User: A lone tryptophan lies among the helix, strand and loop residues of a site on my target, a MaoC family dehydratase from Bacillota.

Target: MEWEKGMTITPIELVITPELVKLYAEVSGDHNRLHLDEEFARTTRFGTRIAHGMLLMAVVTEMLMGAFGLSWARSGQLDVSFVAPVPVGSTLHTDGQVTGVSLDQEGYHFAIETWATIDNGQKVLTATGSVLLSSDLI

Starting minibinder: MEPKKVRIRFGEDLEEDDPERILKALWAQGVFPPRLVKKVEDDEILEKARKRYKKYKEELGDW

The two are predicted to dock like this:
């Protein structure tokens, strides 16, 4: 697939279930009670359990792997801003688009903009980034 | 409230262009894509990934 400026990336819609958050805590080793313990989280400024910020970025990364495959794993870069918390149980919607394309000796460099929202349209994450699709031998 | 910011770079520890090793390199970046989380059972890679994850978590505080 040839990418052009303005082309959109196939979005992901994912329910952030308590079970997914628990699994993420086990894999990442991040067992902060803010994500896992509703009674504790109720006492915080968040008022309820929230998803790990890194889980949100992980879903964005999965979207980008879908679009760019192994090239993302080789060379992907993101500058991520976490704008608002995501309560556990929310549905996360990730999205993105190609904002620039250039070609040099290494191959095609794509500039990318991504974001995530929850059900009410509230933006929770924004990011800008890049990926290199290495050139063929012609 | 100021947004929390994290910079992520993929491929820094990539040794080969082998697809299996590239998937392991994703793990080593500490991001843990949700659908791939259950498939990695390499303790050395998991330990590296968690170390990288902790660095990101420091930028995020309690998020």
């Amino acid at each position: 697939m040839e990418w052009e400026k303005g082309m959109t990336i196939t979005p992901i819609e994912l329910v952030i279930t308590p079970e997914l958050v628990k699994l993420y805590a086990e894999v990442s080793g991040d067992h902060n009670r803010l994500h896992l313990d509703e009674e504790f989280a109720r006492t915080t400024r968040f008022g309820t359990r929230i998803a790990h910020g890194m889980l949100l970025m992980a879903v964005v990364t999965e979207m980008l792997m879908g679009a760019f495959g192994l090239s993302w794993a080789r060379s992907g870069q993101l500058d991520v801003s976490f704008v608002a918390p995501v309560p556990v149980g929310s549905t996360l919607h990730t999205d993105g688009q190609v904002t620039g394309v250039s070609l040099d000796q290494e191959g095609y460099h794509f500039a990318i903009e991504t974001w995530a929202t929850i059900d009410n349209g509230q933006k929770v994450l924004t990011a800008t980034g890049s990926v290199l699709l290495s050139s063929d031998l012609i | 409230m100021e947004p929390k910011k994290v910079r992520i770079r993929f491929g820094e520890d990539l040794e080969e262009d082998d697809p299996e090793r590239i998937l392991k390199a994703l793990w080593a970046q500490g991001v843990f894509p949700p659908r791939l989380v259950k498939k990695v059972e390499d303790d050395e890679i998991l330990e590296k990934a968690r170390k990288r994850y902790k660095k990101y978590k420091e930028e995020l505080g309690d998020w």

Advisor: All structures here, and all verdicts on whether binding rises, falls or holds, are computed rather than measured. Each variant is compared with the baseline, the best design so far. Residues are the binder's unless marked as the target's.

User: Take glutamine in place of loop residue Leu14, which touches target Arg74, and valine in place of second-helix Tyr56, which touches target Met54. Which way does binding move?

Advisor: Downward: predicted binding deteriorates. Val56 still meets target Met54, but Gln14 has no steady partner, so lost nonpolar contact may contribute.

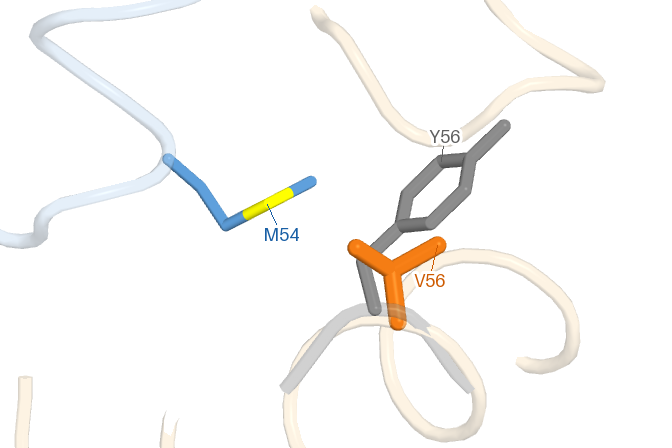
Valine in place of Tyr56 beside target Met54, with the old side chain gray, the new orange and target residues blue. Only one of the repeated predictions is pictured each time, with dashes for its possible hydrogen bonds; the text follows the consensus of the predictions, so the two can differ.

User: Next is leucine in place of Val31, aspartate in place of Lys57 and phenylalanine in place of Leu60. Loop residue Val31 touches target Met57, Ala58 and Thr61. In the second helix, Lys57 bonds with target Asp30 and His35, and Leu60 meets target Gly53, Met54 and Phe82. Might this bind more poorly?

Advisor: Yes, poorer binding is expected. Both hydrophobic replacements shift their contacts, while Asp57 faces target Asp30, probably turning a salt bridge into repulsion.

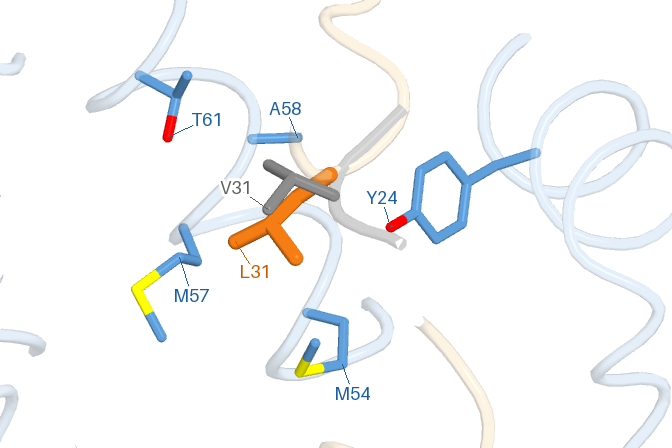
Leucine in place of Val31, with target Tyr24, Met54, Met57, Ala58 and Thr61.

User: Loop residue Phe10 rests against target Thr61, Trp72, Ala73 and Gly76. Is tryptophan in place of Phe10, with arginine in place of Lys57 and serine in place of Leu60, an improvement?

Advisor: No, a predicted regression. Trp10 and Arg57 keep the old partners, but Ser60 loses target Gly53 and Met54. Serine may be too small and polar for that patch.

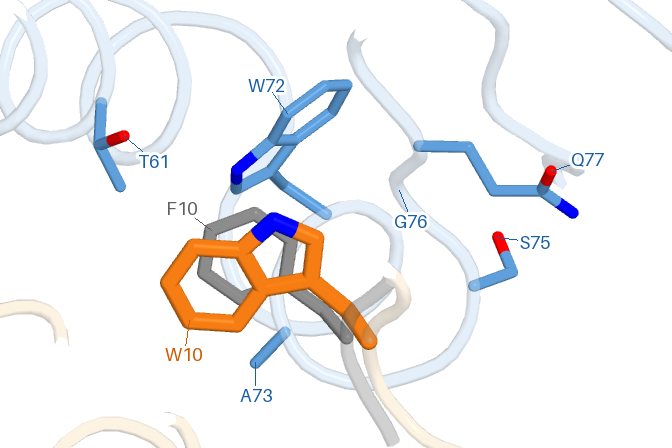
Tryptophan in place of Phe10, with target Thr61, Trp72, Ala73 and Gly76.

User: Consider asparagine in place of Pro34, tyrosine in place of Arg50 and methionine in place of Trp63. Loop residue Pro34 touches target Ala58 and Val59, second-helix Arg50 hydrogen-bonds to the backbone of target Glu26 and Val27, and terminal Trp63 covers target Phe46, Phe82, Ala84 and Pro85. Should we expect improvement?

Advisor: No, expect a steep decline. The binder cannot be placed reliably, so contacts cannot explain it.

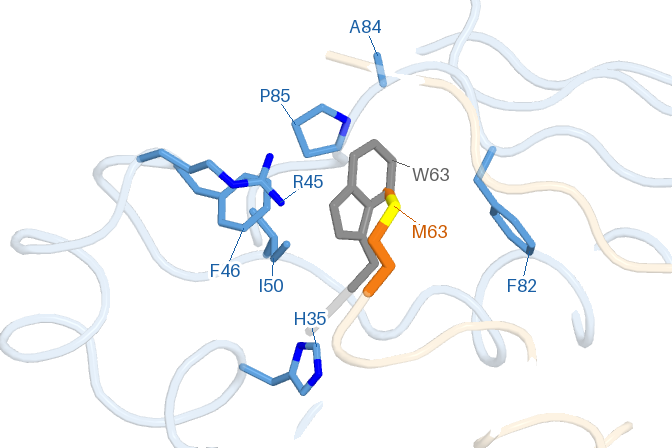
Methionine in place of Trp63, with target Phe46, Phe82, Ala84 and Pro85.

User: Second-helix Tyr53 hydrogen-bonds to target Asp30. With phenylalanine in place of Tyr53 and lysine in place of Arg50, which direction does binding take?

Advisor: Downward: modelled binding weakens. Phe53 preserves the ring's packing but lacks the bonding hydroxyl, and Lys50 loses the bonds to the target backbone. Either loss could matter.

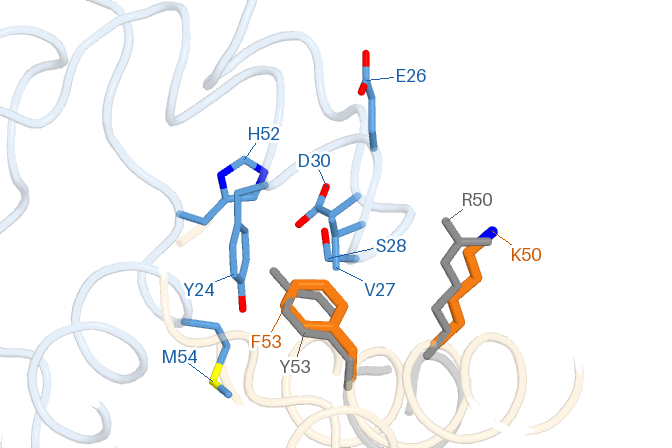
Phenylalanine in place of Tyr53 and lysine in place of Arg50, with target Glu26, Val27, Ser28 and Asp30.

User: In the loops, take aspartate in place of Glu16, isoleucine in place of Pro33 and isoleucine in place of Val37. Glu16 has no steady contact, Pro33 grazes target Ala58, Thr61 and Glu62, and Val37 meets target Leu23 and Val27. Might binding be poorer?

Advisor: No; it is predicted to bind better, and all three substitutions enter the baseline. Ile33 settles against target Thr61 and Glu62, Ile37 adds target Tyr24, and Asp16 stays unengaged. The larger hydrophobic side chains plausibly fill gaps along the target's helices.

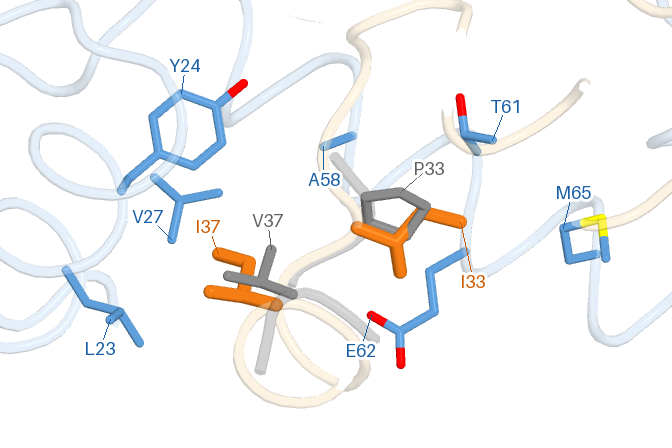
Isoleucines in place of Pro33 and Val37, with target Leu23, Tyr24, Val27, Thr61 and Glu62.

User: Near the chain's start, Pro3 touches target Val83. Does isoleucine in place of Pro3, with tyrosine in place of salt-bridging Lys57, improve binding?

Advisor: No, a large computed regression. Ile3 adds target Ser81 and Tyr57 hydrogen-bonds to target Asn32, but the bonds to target Asp30 and His35 vanish. Losing the positive charge is a likely cost.

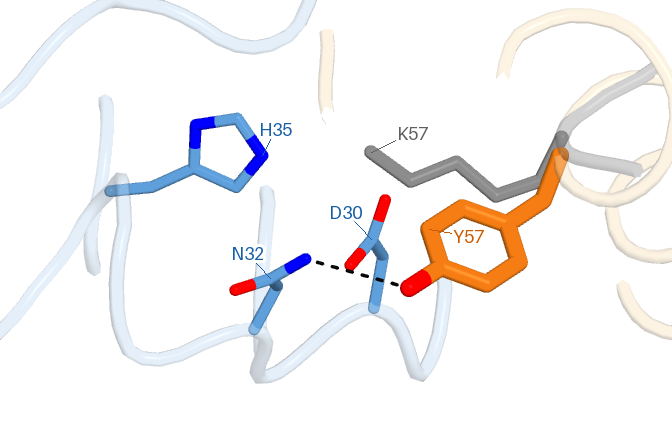
Tyrosine in place of Lys57, with target Asp30, Asn32 and His35.

User: Loop residue Phe32 lies against target Tyr24, Val27 and Ser28, and Leu60 against target Met54 and Phe82. If we introduce serine in place of Phe32 and phenylalanine in place of Leu60, should the binder improve?

Advisor: No, expect a sharp decline. Phe60 keeps both partners, whereas Ser32 only brushes target Glu62, suggesting that the lost aromatic packing matters.

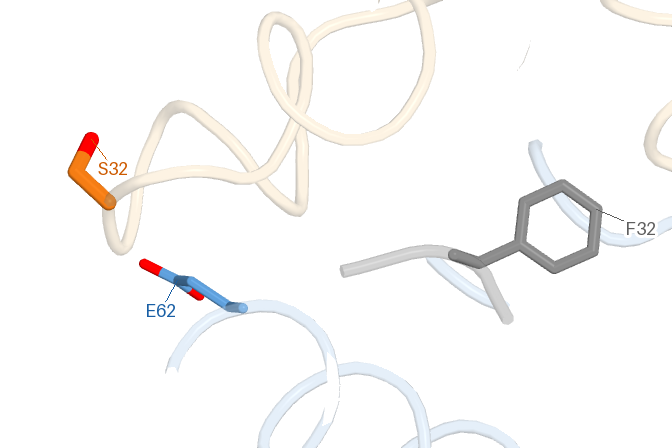
Serine in place of Phe32 near target Glu62, with the old binder laid onto the new pose.

User: Now take isoleucine in place of Val31, tyrosine in place of Arg35 and leucine in place of Arg50. Val31 touches target Ala58 and Thr61, loop residue Arg35 pairs with target Glu62, and Arg50 grips the target backbone. Which way does binding go?

Advisor: Far downward, by prediction. No dependable pose emerges to show why, though neither arginine's replacement is charged.

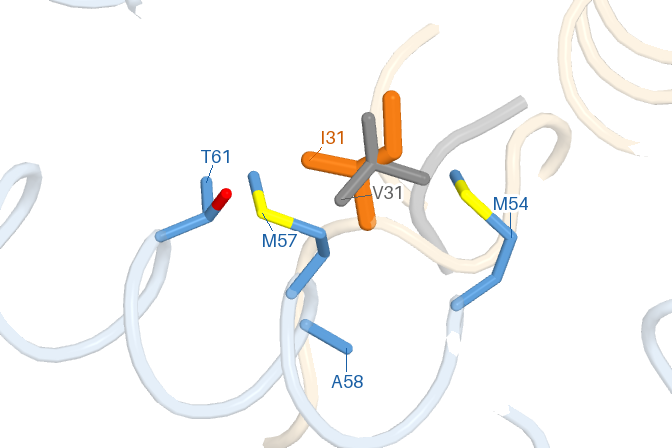
Isoleucine in place of Val31, with target Met54, Met57, Ala58 and Thr61.

User: Loop residue Glu12 has no steady partner, while Ile33 touches target Thr61 and Glu62. Might phenylalanine in place of Glu12 and proline in place of Ile33 weaken binding?

Advisor: Yes, weaker binding is expected. Phe12 merely skims target Ala73 and Arg74, and Pro33 holds no contact, which supports a contribution from isoleucine's packing.

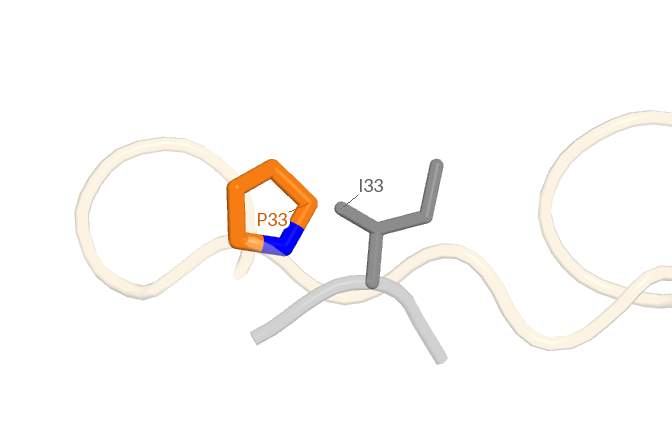
Proline in place of Ile33, with the old binder laid onto the new pose.

User: First-helix Pro19 touches target Leu70, Leu14 meets target Arg74, and Arg50 lies against target Ser28. Is serine in place of Pro19, with phenylalanine in place of Leu14 and leucine in place of Arg50, an improvement?

Advisor: No, a major predicted regression, with no trustworthy placement of the binder. Every variant replacing Arg50 so far fares worse, although none isolates it.

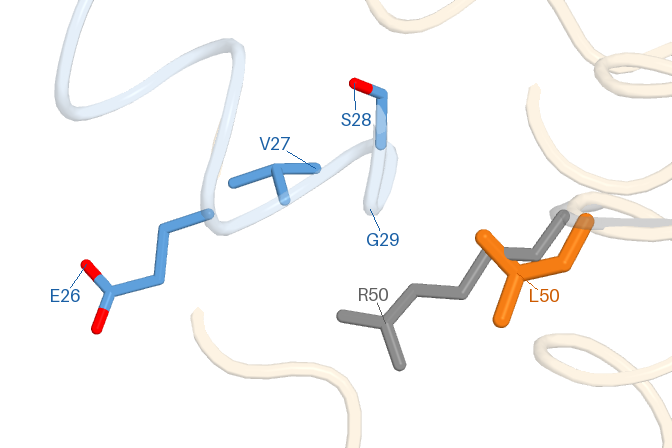
Leucine in place of Arg50, with target Glu26, Val27, Ser28 and Gly29.

User: Strand residue Lys4 pairs backbones with target Phe82. With valine in place of Lys4 and leucine in place of Ile33, should we expect improvement?

Advisor: No, expect a decline. Both positions keep their partners, though Leu26 loses target Ala73. The contacts offer no clear explanation.

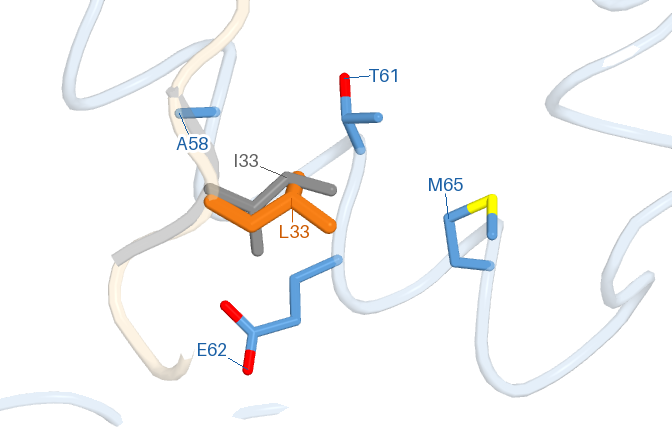
Leucine in place of Ile33, with target Ala58, Thr61, Glu62 and Met65.

User: Terminal Met1 touches target Arg45, and Tyr56 touches target Met54. With glutamine in place of Met1 and histidine in place of Tyr56, which way does binding shift?

Advisor: No directional change is predicted. Gln1 hardly reaches target Arg45, suggesting that contact is dispensable. His56 stays against target Met54, where another ring may suffice.

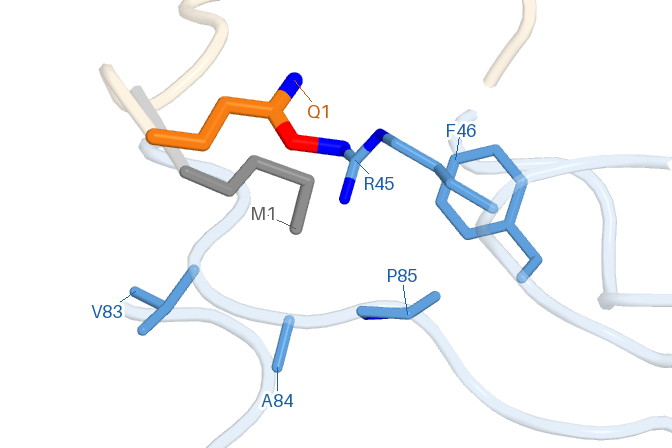
Glutamine in place of Met1, with target Arg45, Phe46 and Val83.

User: First-helix Leu26 touches target Met65 and Ala73, while loop residue Val40 has no steady contact. Might phenylalanine in place of Leu26 and isoleucine in place of Val40 give poorer binding?

Advisor: No; far better binding is predicted, and both join the baseline. Phe26 keeps the old partners and adds target Thr61. Elsewhere, Ile8 gains packing with target Leu78, and Pro34 with target Leu55. The broader ring probably fills this largely nonpolar patch better, though Ile40, still without a target partner, could help indirectly.

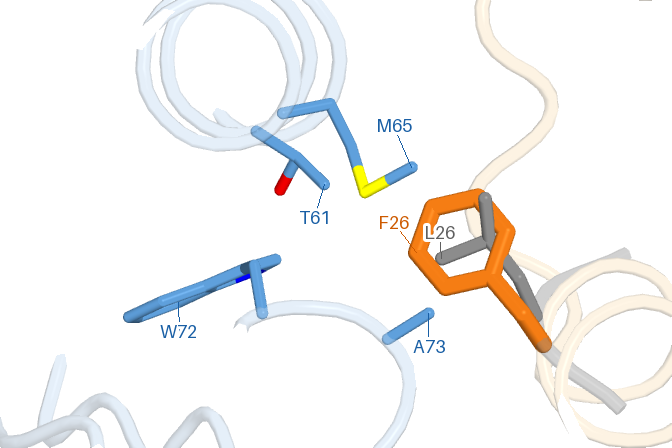
Phenylalanine in place of Leu26, with target Thr61, Met65, Trp72 and Ala73.

User: First-helix Ile22 contacts target Leu70, Ala73 and Arg74. Does valine in place of Ile22, with phenylalanine in place of the unengaged Glu12, represent an improvement?

Advisor: No, a large modelled regression. Phe12 gains packing and a backbone bond with target Ala73, but Val22 scarcely reaches target Leu70, and Arg9 loses its bonds to target Leu78 and Asp79. Valine may be too short, or Phe12 may disturb the adjoining strand.

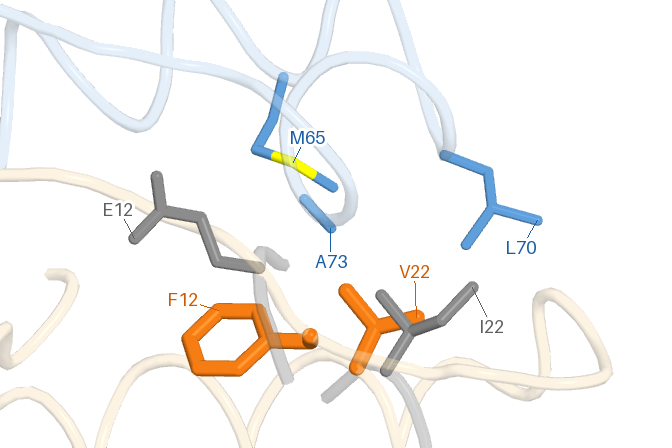
Valine in place of Ile22 and phenylalanine in place of Glu12 near target Met65, Leu70 and Ala73, with the old binder laid onto the new pose.

User: Suppose we introduce phenylalanine in place of Glu12, glutamate in place of Pro19 and lysine in place of second-helix Glu47. Only Pro19 has a steady partner, target Leu70. Should the binder improve?

Advisor: No, expect a severe decline. Phe12 pairs backbones with target Ala73, but Glu19 and Lys47 hold no contact, and Asp17 loses its salt bridge to target Arg74. Charged glutamate probably suits the target's leucine poorly, though Phe12 also remains suspect.

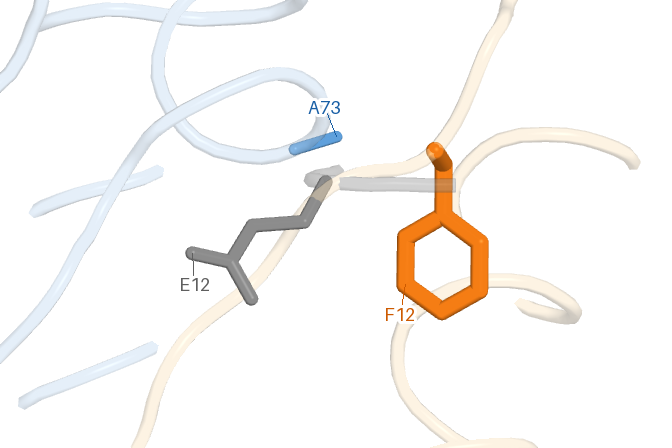
Phenylalanine in place of Glu12 near target Ala73, with the old binder laid onto the new pose.

User: Take threonine in place of Phe10, lysine in place of Tyr53 and leucine in place of Asp62. Phe10 touches target Trp72 and Gly76, Tyr53 meets target Tyr24, Ser28, Asp30 and Met54, and tail residue Asp62 grazes the surface around target His35. Which direction does binding take?

Advisor: Steeply downward, by prediction. The pose is too uncertain to read, but removing two interface rings is a plausible cause.

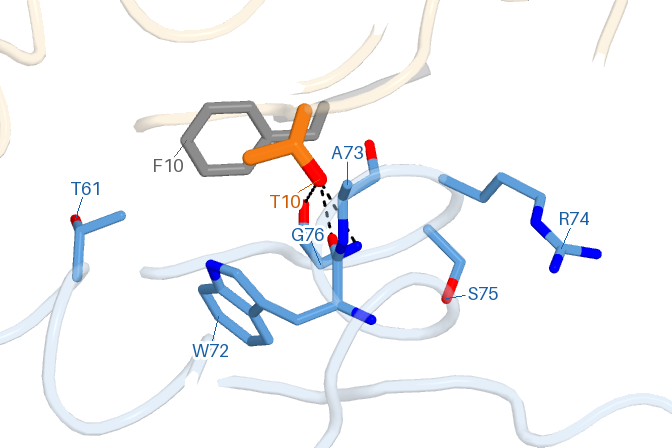
Threonine in place of Phe10, with target Thr61, Trp72, Ala73 and Gly76.

User: Which design is best overall?

Advisor: The baseline carrying Asp16, Phe26, Ile33, Ile37 and Ile40. Its interface is confidently modelled, and it is predicted to bind far better than the start.

Final sequence: MEPKKVRIRFGEDLEDDDPERILKAFWAQGVFIPRLIKKIEDDEILEKARKRYKKYKEELGDW

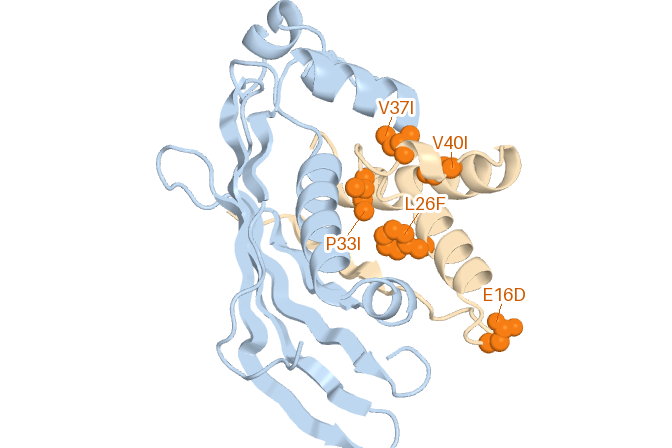
The final complex, with the target pale blue, the binder pale orange and side chains that differ from the start as orange spheres.

User: What does this target want from a binder?

Advisor: The predictions favor a strand-like stretch from Lys4 to Phe10 pairing backbones with target Gly76 through Phe82, backed by hydrophobic packing. That means Phe26 and Ile33 around target Thr61, Phe32 and Ile37 at target Val27, Pro19 and Ile22 at target Leu70, Phe10 at target Trp72, and Leu60 and Trp63 at target Phe82.

They also favor specific polar groups: Arg50 bonding to the target backbone, and the Tyr53 hydroxyl and Lys57 charge at target Asp30. They disfavor a negative charge beside that aspartate, smaller or polar replacements at the main hydrophobic contacts, and phenylalanine at binder position 12. Because the substitutions come in groups, each position's preference remains an inference.